# Nanobody mutations at the interface with a STAS domain protein

The target is a STAS domain-containing protein from Mycobacteriaceae.

Target sequence: MPAEVRACSRHLATVVSVRGEVTAADVDAVVEQVRRFVLPDTAFVLDLSRLTDVAPEGAALLTVIDDDCAAAGVEWALVSGPAAEALLDEPIRDRLLPLVKSVADALHDFADAMTTRRSLLLPMLKRSA

Starting nanobody, numbered sequentially along the chain: QVQLQESGGGLVQAGGSLRLSCAASERTLRVHGVGWFRQAPGREREFLAQIKWRDGGTYYAESVKDRTTISRDNAKNTVYLEMNNLNADDTGIYFCAASRYRSVSGPSDFDYWGQGTQVTVSS

In silico complex, binder last:
Amino acid sequence: MPAEVRACSRHLATVVSVRGEVTAADVDAVVEQVRRFVLPDTAFVLDLSRLTDVAPEGAALLTVIDDDCAAAGVEWALVSGPAAEALLDEPIRDRLLPLVKSVADALHDFADAMTTRRSLLLPMLKRSA
Amino acid sequence: QVQLQESGGGLVQAGGSLRLSCAASERTLRVHGVGWFRQAPGREREFLAQIKWRDGGTYYAESVKDRTTISRDNAKNTVYLEMNNLNADDTGIYFCAASRYRSVSGPSDFDYWGQGTQVTVSS
């Protein structure tokens, strides 16, 4: 199934989902579709959990979004998935990507950042122990 | 690949202190934070402390927070755990661990683990 880009505006962020297969031939088009949703004053979530396959050239999606968000001062989060995990192992070249477990967790993190001074790490680790 | 190596374990007298080191094998880490855990014989792995890489924020388990310090040396790519006033209940294997995730909820969210270093507290 060809790659499909879907965007949804949420209260705290723009959520962009990429589904289907990203091929070497499609990567540039997918990147351009996704990057247009990196907007000033709004957090951004890239959801790759529904990819079924991704060529190694798909790493460009991660690097371009990371660069665009940094340049625009946009907070962002990345939701991975089974297919996208391969991109995280090699082509990122020592980048620190804002990986989260789910879109819901990303939105929760952005809400907590707005209220400030809360350590999501300690309460969650205590509850998990 | 991120590889973690603990050091500084060994035999310590009750009431004493320990200082453990966690060195990454590479200068650049692809992680959001480094934490320390321990495992006593027959017990589950227990969170002790974490330090976030970007802002240096520190987080401690309530049970040890008043006698434990986590810190880092960016130049050496090393994280330290200091713990004072040790007792027999502090005996166990101490692990450092690192997570790719910005937010973590438990040990399963830590992707990279060291081999562990034994700490034994004698009376």

All structures and effects on binding are a model's predictions, plausible but unmeasured.

## CDR3 opposite target E85 and K101

The first mutant, R to E at position 100 with S to I at position 105, is inferior by the score to the starting nanobody, which remains the template. Binder R100 forms a salt bridge with target E85 and rests against L99, while binder S105 has no stable contact. The mutant cannot be placed reliably. Repulsion from E85 is a plausible cause, although the two mutations are not separated.

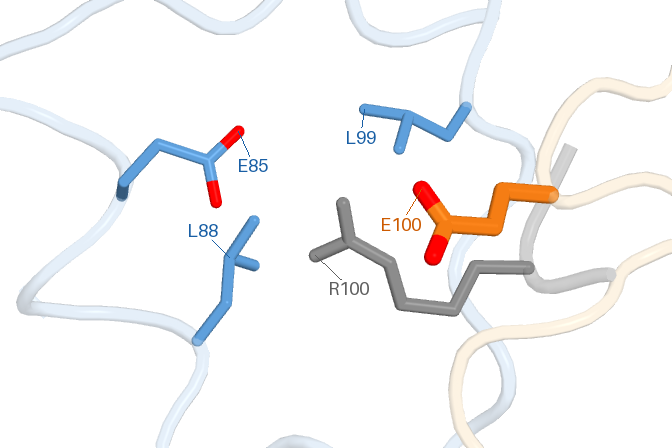
R to E at position 100 near target E85, L88 and L99, with the old side chain gray, the new one orange and target residues blue. Each close-up shows one of several predicted models, with close polar atoms joined by dashes; the text counts only contacts that most of the models share.

Combining R to T at position 100 with D to H at position 109 is strongly disfavored by the calculation. In the template, binder D109 pairs with target K101, so this mutant removes the binder's charge from two salt bridges. That loss may explain why no dependable complex emerges.

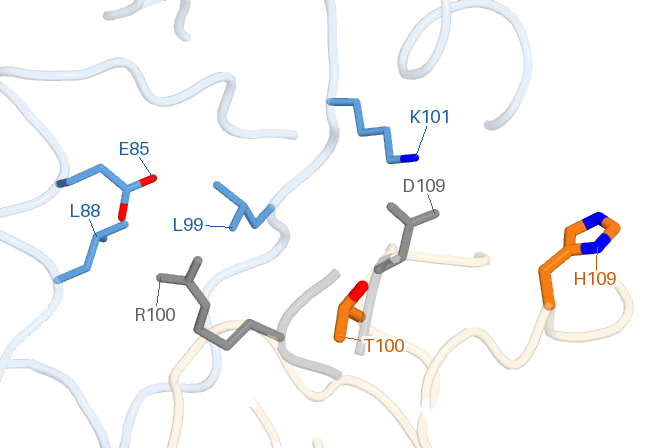
R to T at position 100 and D to H at position 109, with target E85, L88, L99 and K101.

## The CDRs along the target loop from I92 to K101

A mutant with R to Y at position 30, V to P at 31, W to L at 53 and S to T at 103 is about level by the score and is not retained. Binder R30 gives up hydrogen bonds to the backbone of target L88 and D89, and the new Y30, P31 and L53 only graze target L96. Binder T103 lies against target D109, where serine forms a hydrogen bond. In the shifted pose, binder R54 reaches target D66, R95 and P98, perhaps offsetting the losses.

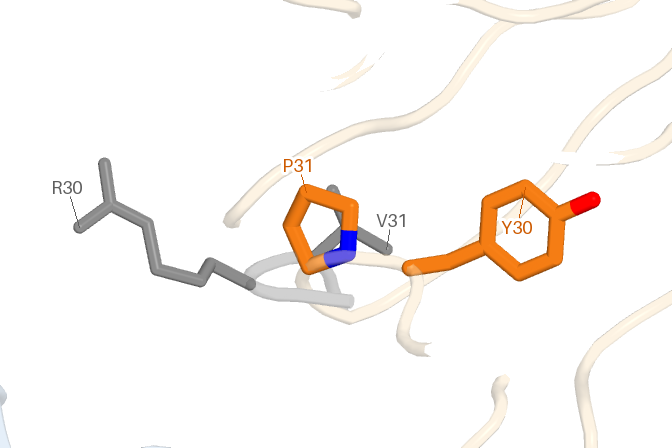
R to Y at position 30 and V to P at position 31, with the old binder laid onto the new pose and no target residue close enough to draw.

The calculation strongly disfavors R to I at position 30 together with S to I at 103 and G to Y at 106. Isoleucine side chains cannot reproduce the hydrogen bonds of binder R30 and S103, and tyrosine adds bulk at a site with no lasting contact. The predicted placement is too uncertain to distinguish these possible causes.

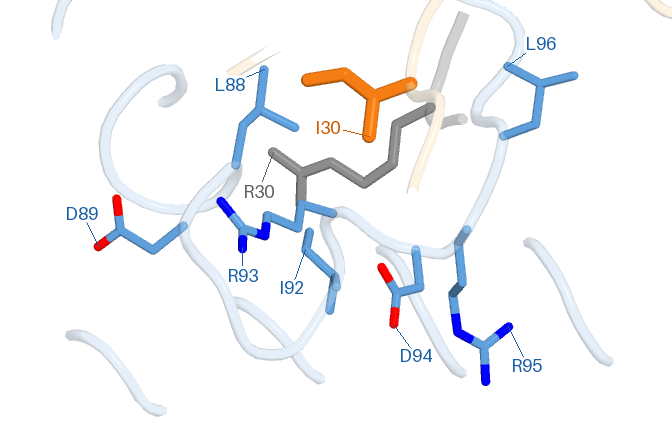
R to I at position 30, with target L88, D89 and I92 through L96.

R to Y at position 30 with R to V at position 102 is superior by the score and becomes the template. The nanobody shifts, and its Y30 leans on target R93 in place of arginine's backbone hydrogen bonds. Binder V102 loses a salt bridge to target E75 but keeps the main-chain hydrogen bond with L99 and packs against P98 and V100. A compact hydrophobic side chain seems to suit this nonpolar patch, though neither mutation is tested alone.

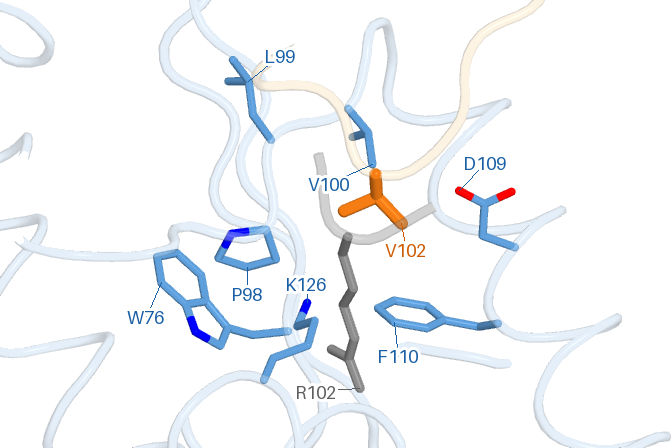
R to V at position 102, with target residues including W76, P98, L99 and V100.

The calculation is roughly indifferent to L to S at position 29 with H to N at position 32, so the template stands. Like histidine, binder N32 touches target L96 and hydrogen bonds to the L97 backbone. Packing is lost between binder position 29 and target D94, and between binder D109 and target K101. Possibly in compensation, the pose moves to bring binder W53 against target L96, and binder R54 to L96 and P98.

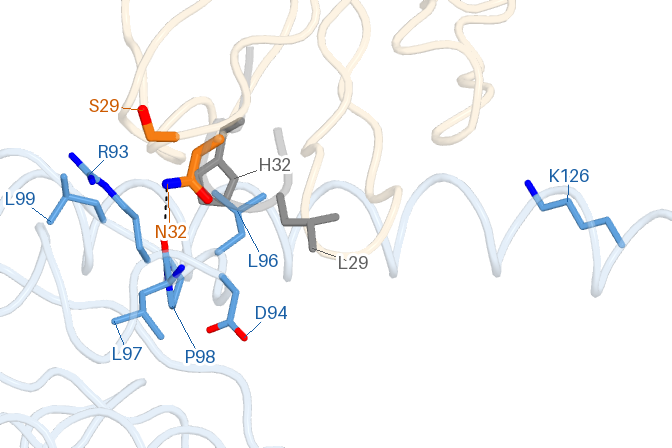
H to N at position 32 and L to S at position 29, with target residues including D94, L96 and L97.

## Contacts around target L96 to K101

R to F at position 100 with D to Q at position 109 is far inferior by the score, and no reliable pose is found. Phenylalanine could in principle still cover target L99, and glutamine could hydrogen bond to K101. Neither is charged, however, which again suggests that the salt bridges to target E85 and K101 matter, singly or together.

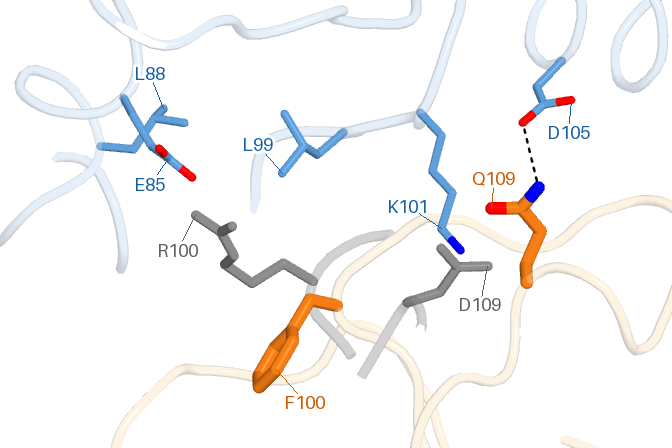
R to F at position 100 and D to Q at position 109, with target residues including E85, L99 and K101.

H to E at position 32 with Y to D at position 101 is heavily disfavored by the calculation. The ring of binder Y101 lies across target L99, V100 and K101, and binder H32 sits on target L96. The mutant has no trustworthy placement, perhaps because carboxylates are costly to bury against this largely nonpolar stretch.

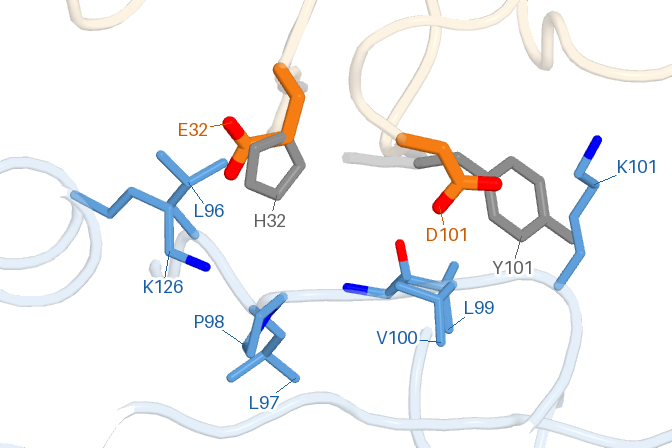
H to E at position 32 and Y to D at position 101, laid onto the earlier pose, with target L96 through K101.

Changing Y to D at position 30, V to M at 102 and D to E at 109 gives a mutant far inferior by the score. Binder D30 still meets target R93. Binder M102 keeps its contacts with target P98 and L99 but loses V100, while binder E109 keeps the salt bridge to target K101 without the packing. The altered pose even adds contacts from binder W53 and R54, so the modest losses do not readily explain so large a drop.

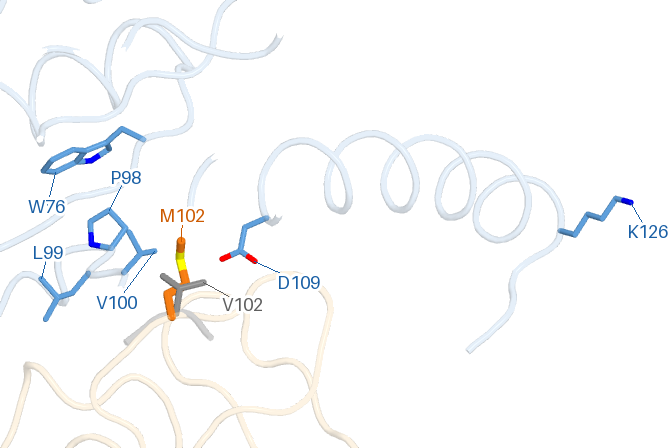
V to M at position 102, with target residues including P98, L99 and V100.

Y to T at position 30, D to E at 55, R to G at 100 and Y to I at 101 are together strongly disfavored by the calculation, leaving the pose unresolved. Binder D55 has no stable contact, but the other mutations remove side chains that engage target R93, E85 and L99 through K101. Their combined loss is the likely cause.

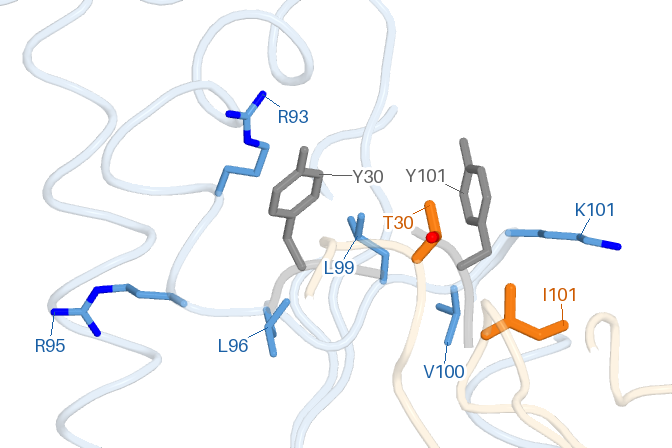
Y to I at position 101 and Y to T at position 30, with target residues including R93 and L99 through K101.

## CDR1, CDR2 and the rim of CDR3

L to S at position 29 and H to N at 32, now joined by V to P at 104 and P to E at 107, are favored by the calculation, and all four enter the template. Binder N32 preserves the contacts with target L96 and L97, while binder S29 only brushes the loop. With a change of pose, binder K52 pairs with target D109, and binder R54 bonds to target D66 and the L96 backbone. Because the first two mutations alone are about neutral, the added pair appears to make the difference. Neither P104 nor E107 holds a target contact, so they may act through the shape of CDR3.

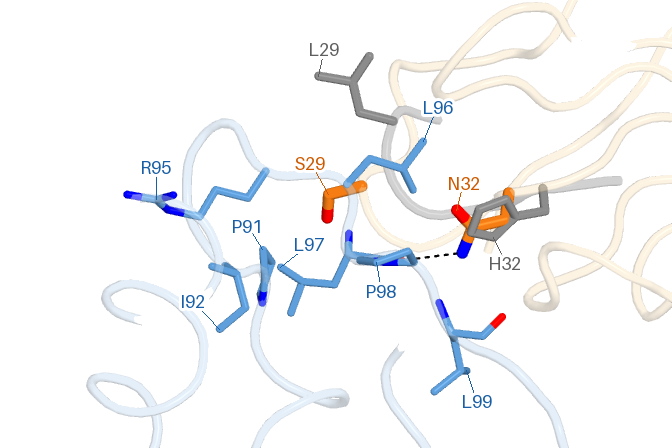
H to N at position 32 and L to S at position 29, with target P91, I92 and R95 through L99.

A mutant carrying W to F at position 53, G to S at 106 and D to Q at 111 is superior by the score and replaces the template. Binder F53 touches target L96 more lightly than tryptophan does, and positions 106 and 111 make no steady contact before or after. The benefit may come from repositioning: binder S29 now packs against target I92 and forms a main-chain hydrogen bond with L97, and binder R54 settles onto target L96. The salt bridges of binder K52 and R54 disappear, suggesting that they are dispensable.

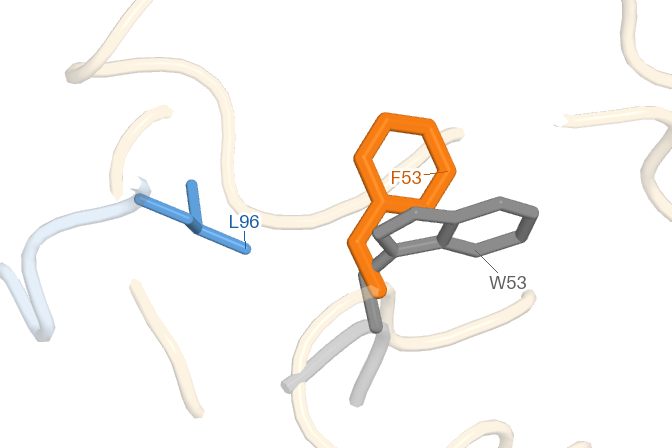
W to F at position 53, beside target L96.

The calculation strongly disfavors the combination of E to D at position 26, T to Y at 28, N to W at 32 and F to E at 53. Binder D26 retains a salt bridge with target R93, while positions 28 and 53 lose their faint contacts. Binder W32 spreads over target L96, L97 and P98. Despite gains elsewhere, the shifted pose breaks the contacts of binder S29 with target I92 and L97, along with the hydrogen bond from binder R54 to target L96. The large ring may displace the neighboring loops.

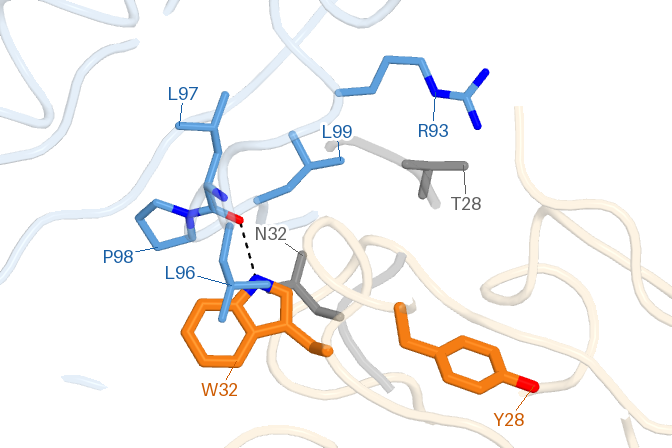
N to W at position 32 and T to Y at position 28, with target R93 and L96 through L99.

R to K at position 27 with N to Y at position 32 is far inferior by the score. Binder position 27 loses only glancing contacts with target R93 and D94. Binder Y32 covers target L96 through P98 but lacks the hydrogen bond to L97, and binder S29 again loses its hold as the pose moves. Histidine and asparagine perform similarly here, so the trouble may be the greater size of tyrosine and tryptophan.

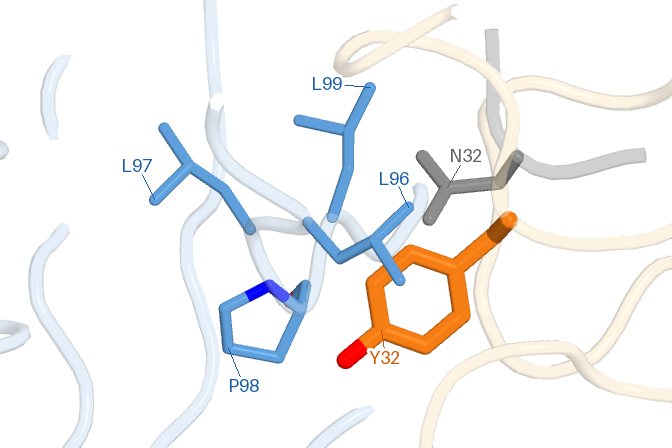
N to Y at position 32, with target L96 through L99.

Y to F at position 30, Y to K at 101 and D to K at 109 yield a mutant strongly disfavored by the calculation, with no credible pose. Binder Y30 only skims target L88 and L99 in this template. The lysines replace an aromatic contact and a salt bridge, and both would lie near target K101, where repulsion is likely.

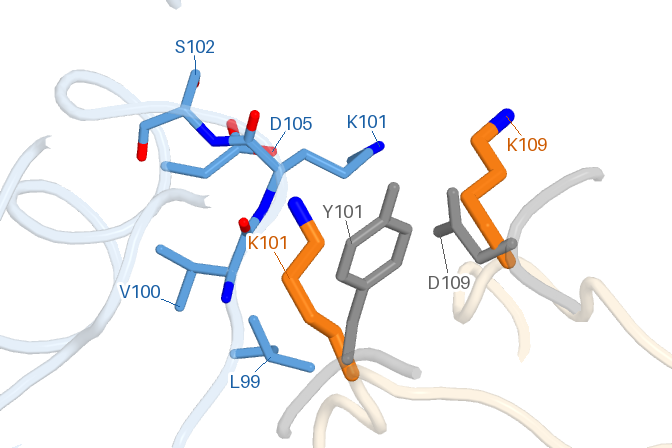
Y to K at position 101 and D to K at position 109, laid onto the earlier pose, with target L99 through S102 and D105.

## The interface as a whole

The best design comes from the twelfth mutant. It carries S29, Y30, N32, F53, V102, P104, S106, E107 and Q111, is far superior to the start by the score, and has a confidently predicted interface.

Final sequence: QVQLQESGGGLVQAGGSLRLSCAASERTSYVNGVGWFRQAPGREREFLAQIKFRDGGTYYAESVKDRTTISRDNAKNTVYLEMNNLNADDTGIYFCAASRYVSPSSESDFQYWGQGTQVTVSS

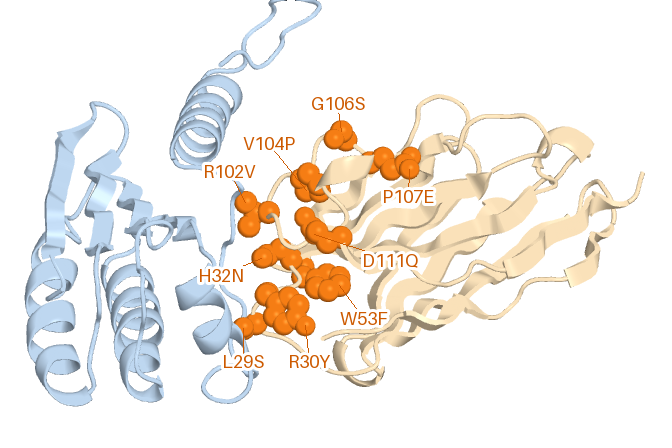
The final complex, with the target pale blue, the binder pale orange and side chains that differ from the start as orange spheres.

The predictions favor a binder that follows the target loop from I92 to K101, bonding to its backbone and covering its nonpolar side chains. In CDR3, they favor a positive R100 opposite target E85, an aromatic Y101 over target L99 through K101, a compact hydrophobic V102 against target P98, and an acidic D109 opposite target K101. In CDR1, small polar S29 and N32 bond to the backbone of target L97, and acidic E26 pairs with target R93. In CDR2, the long R54 reaches target L96 and P98.

These preferences are inferred from combined mutations. On that evidence, the predictions disfavor removing or reversing the charges at binder positions 100 and 109, placing a charge at 101, or putting a large aromatic at 32, where added packing accompanies lost backbone hydrogen bonds.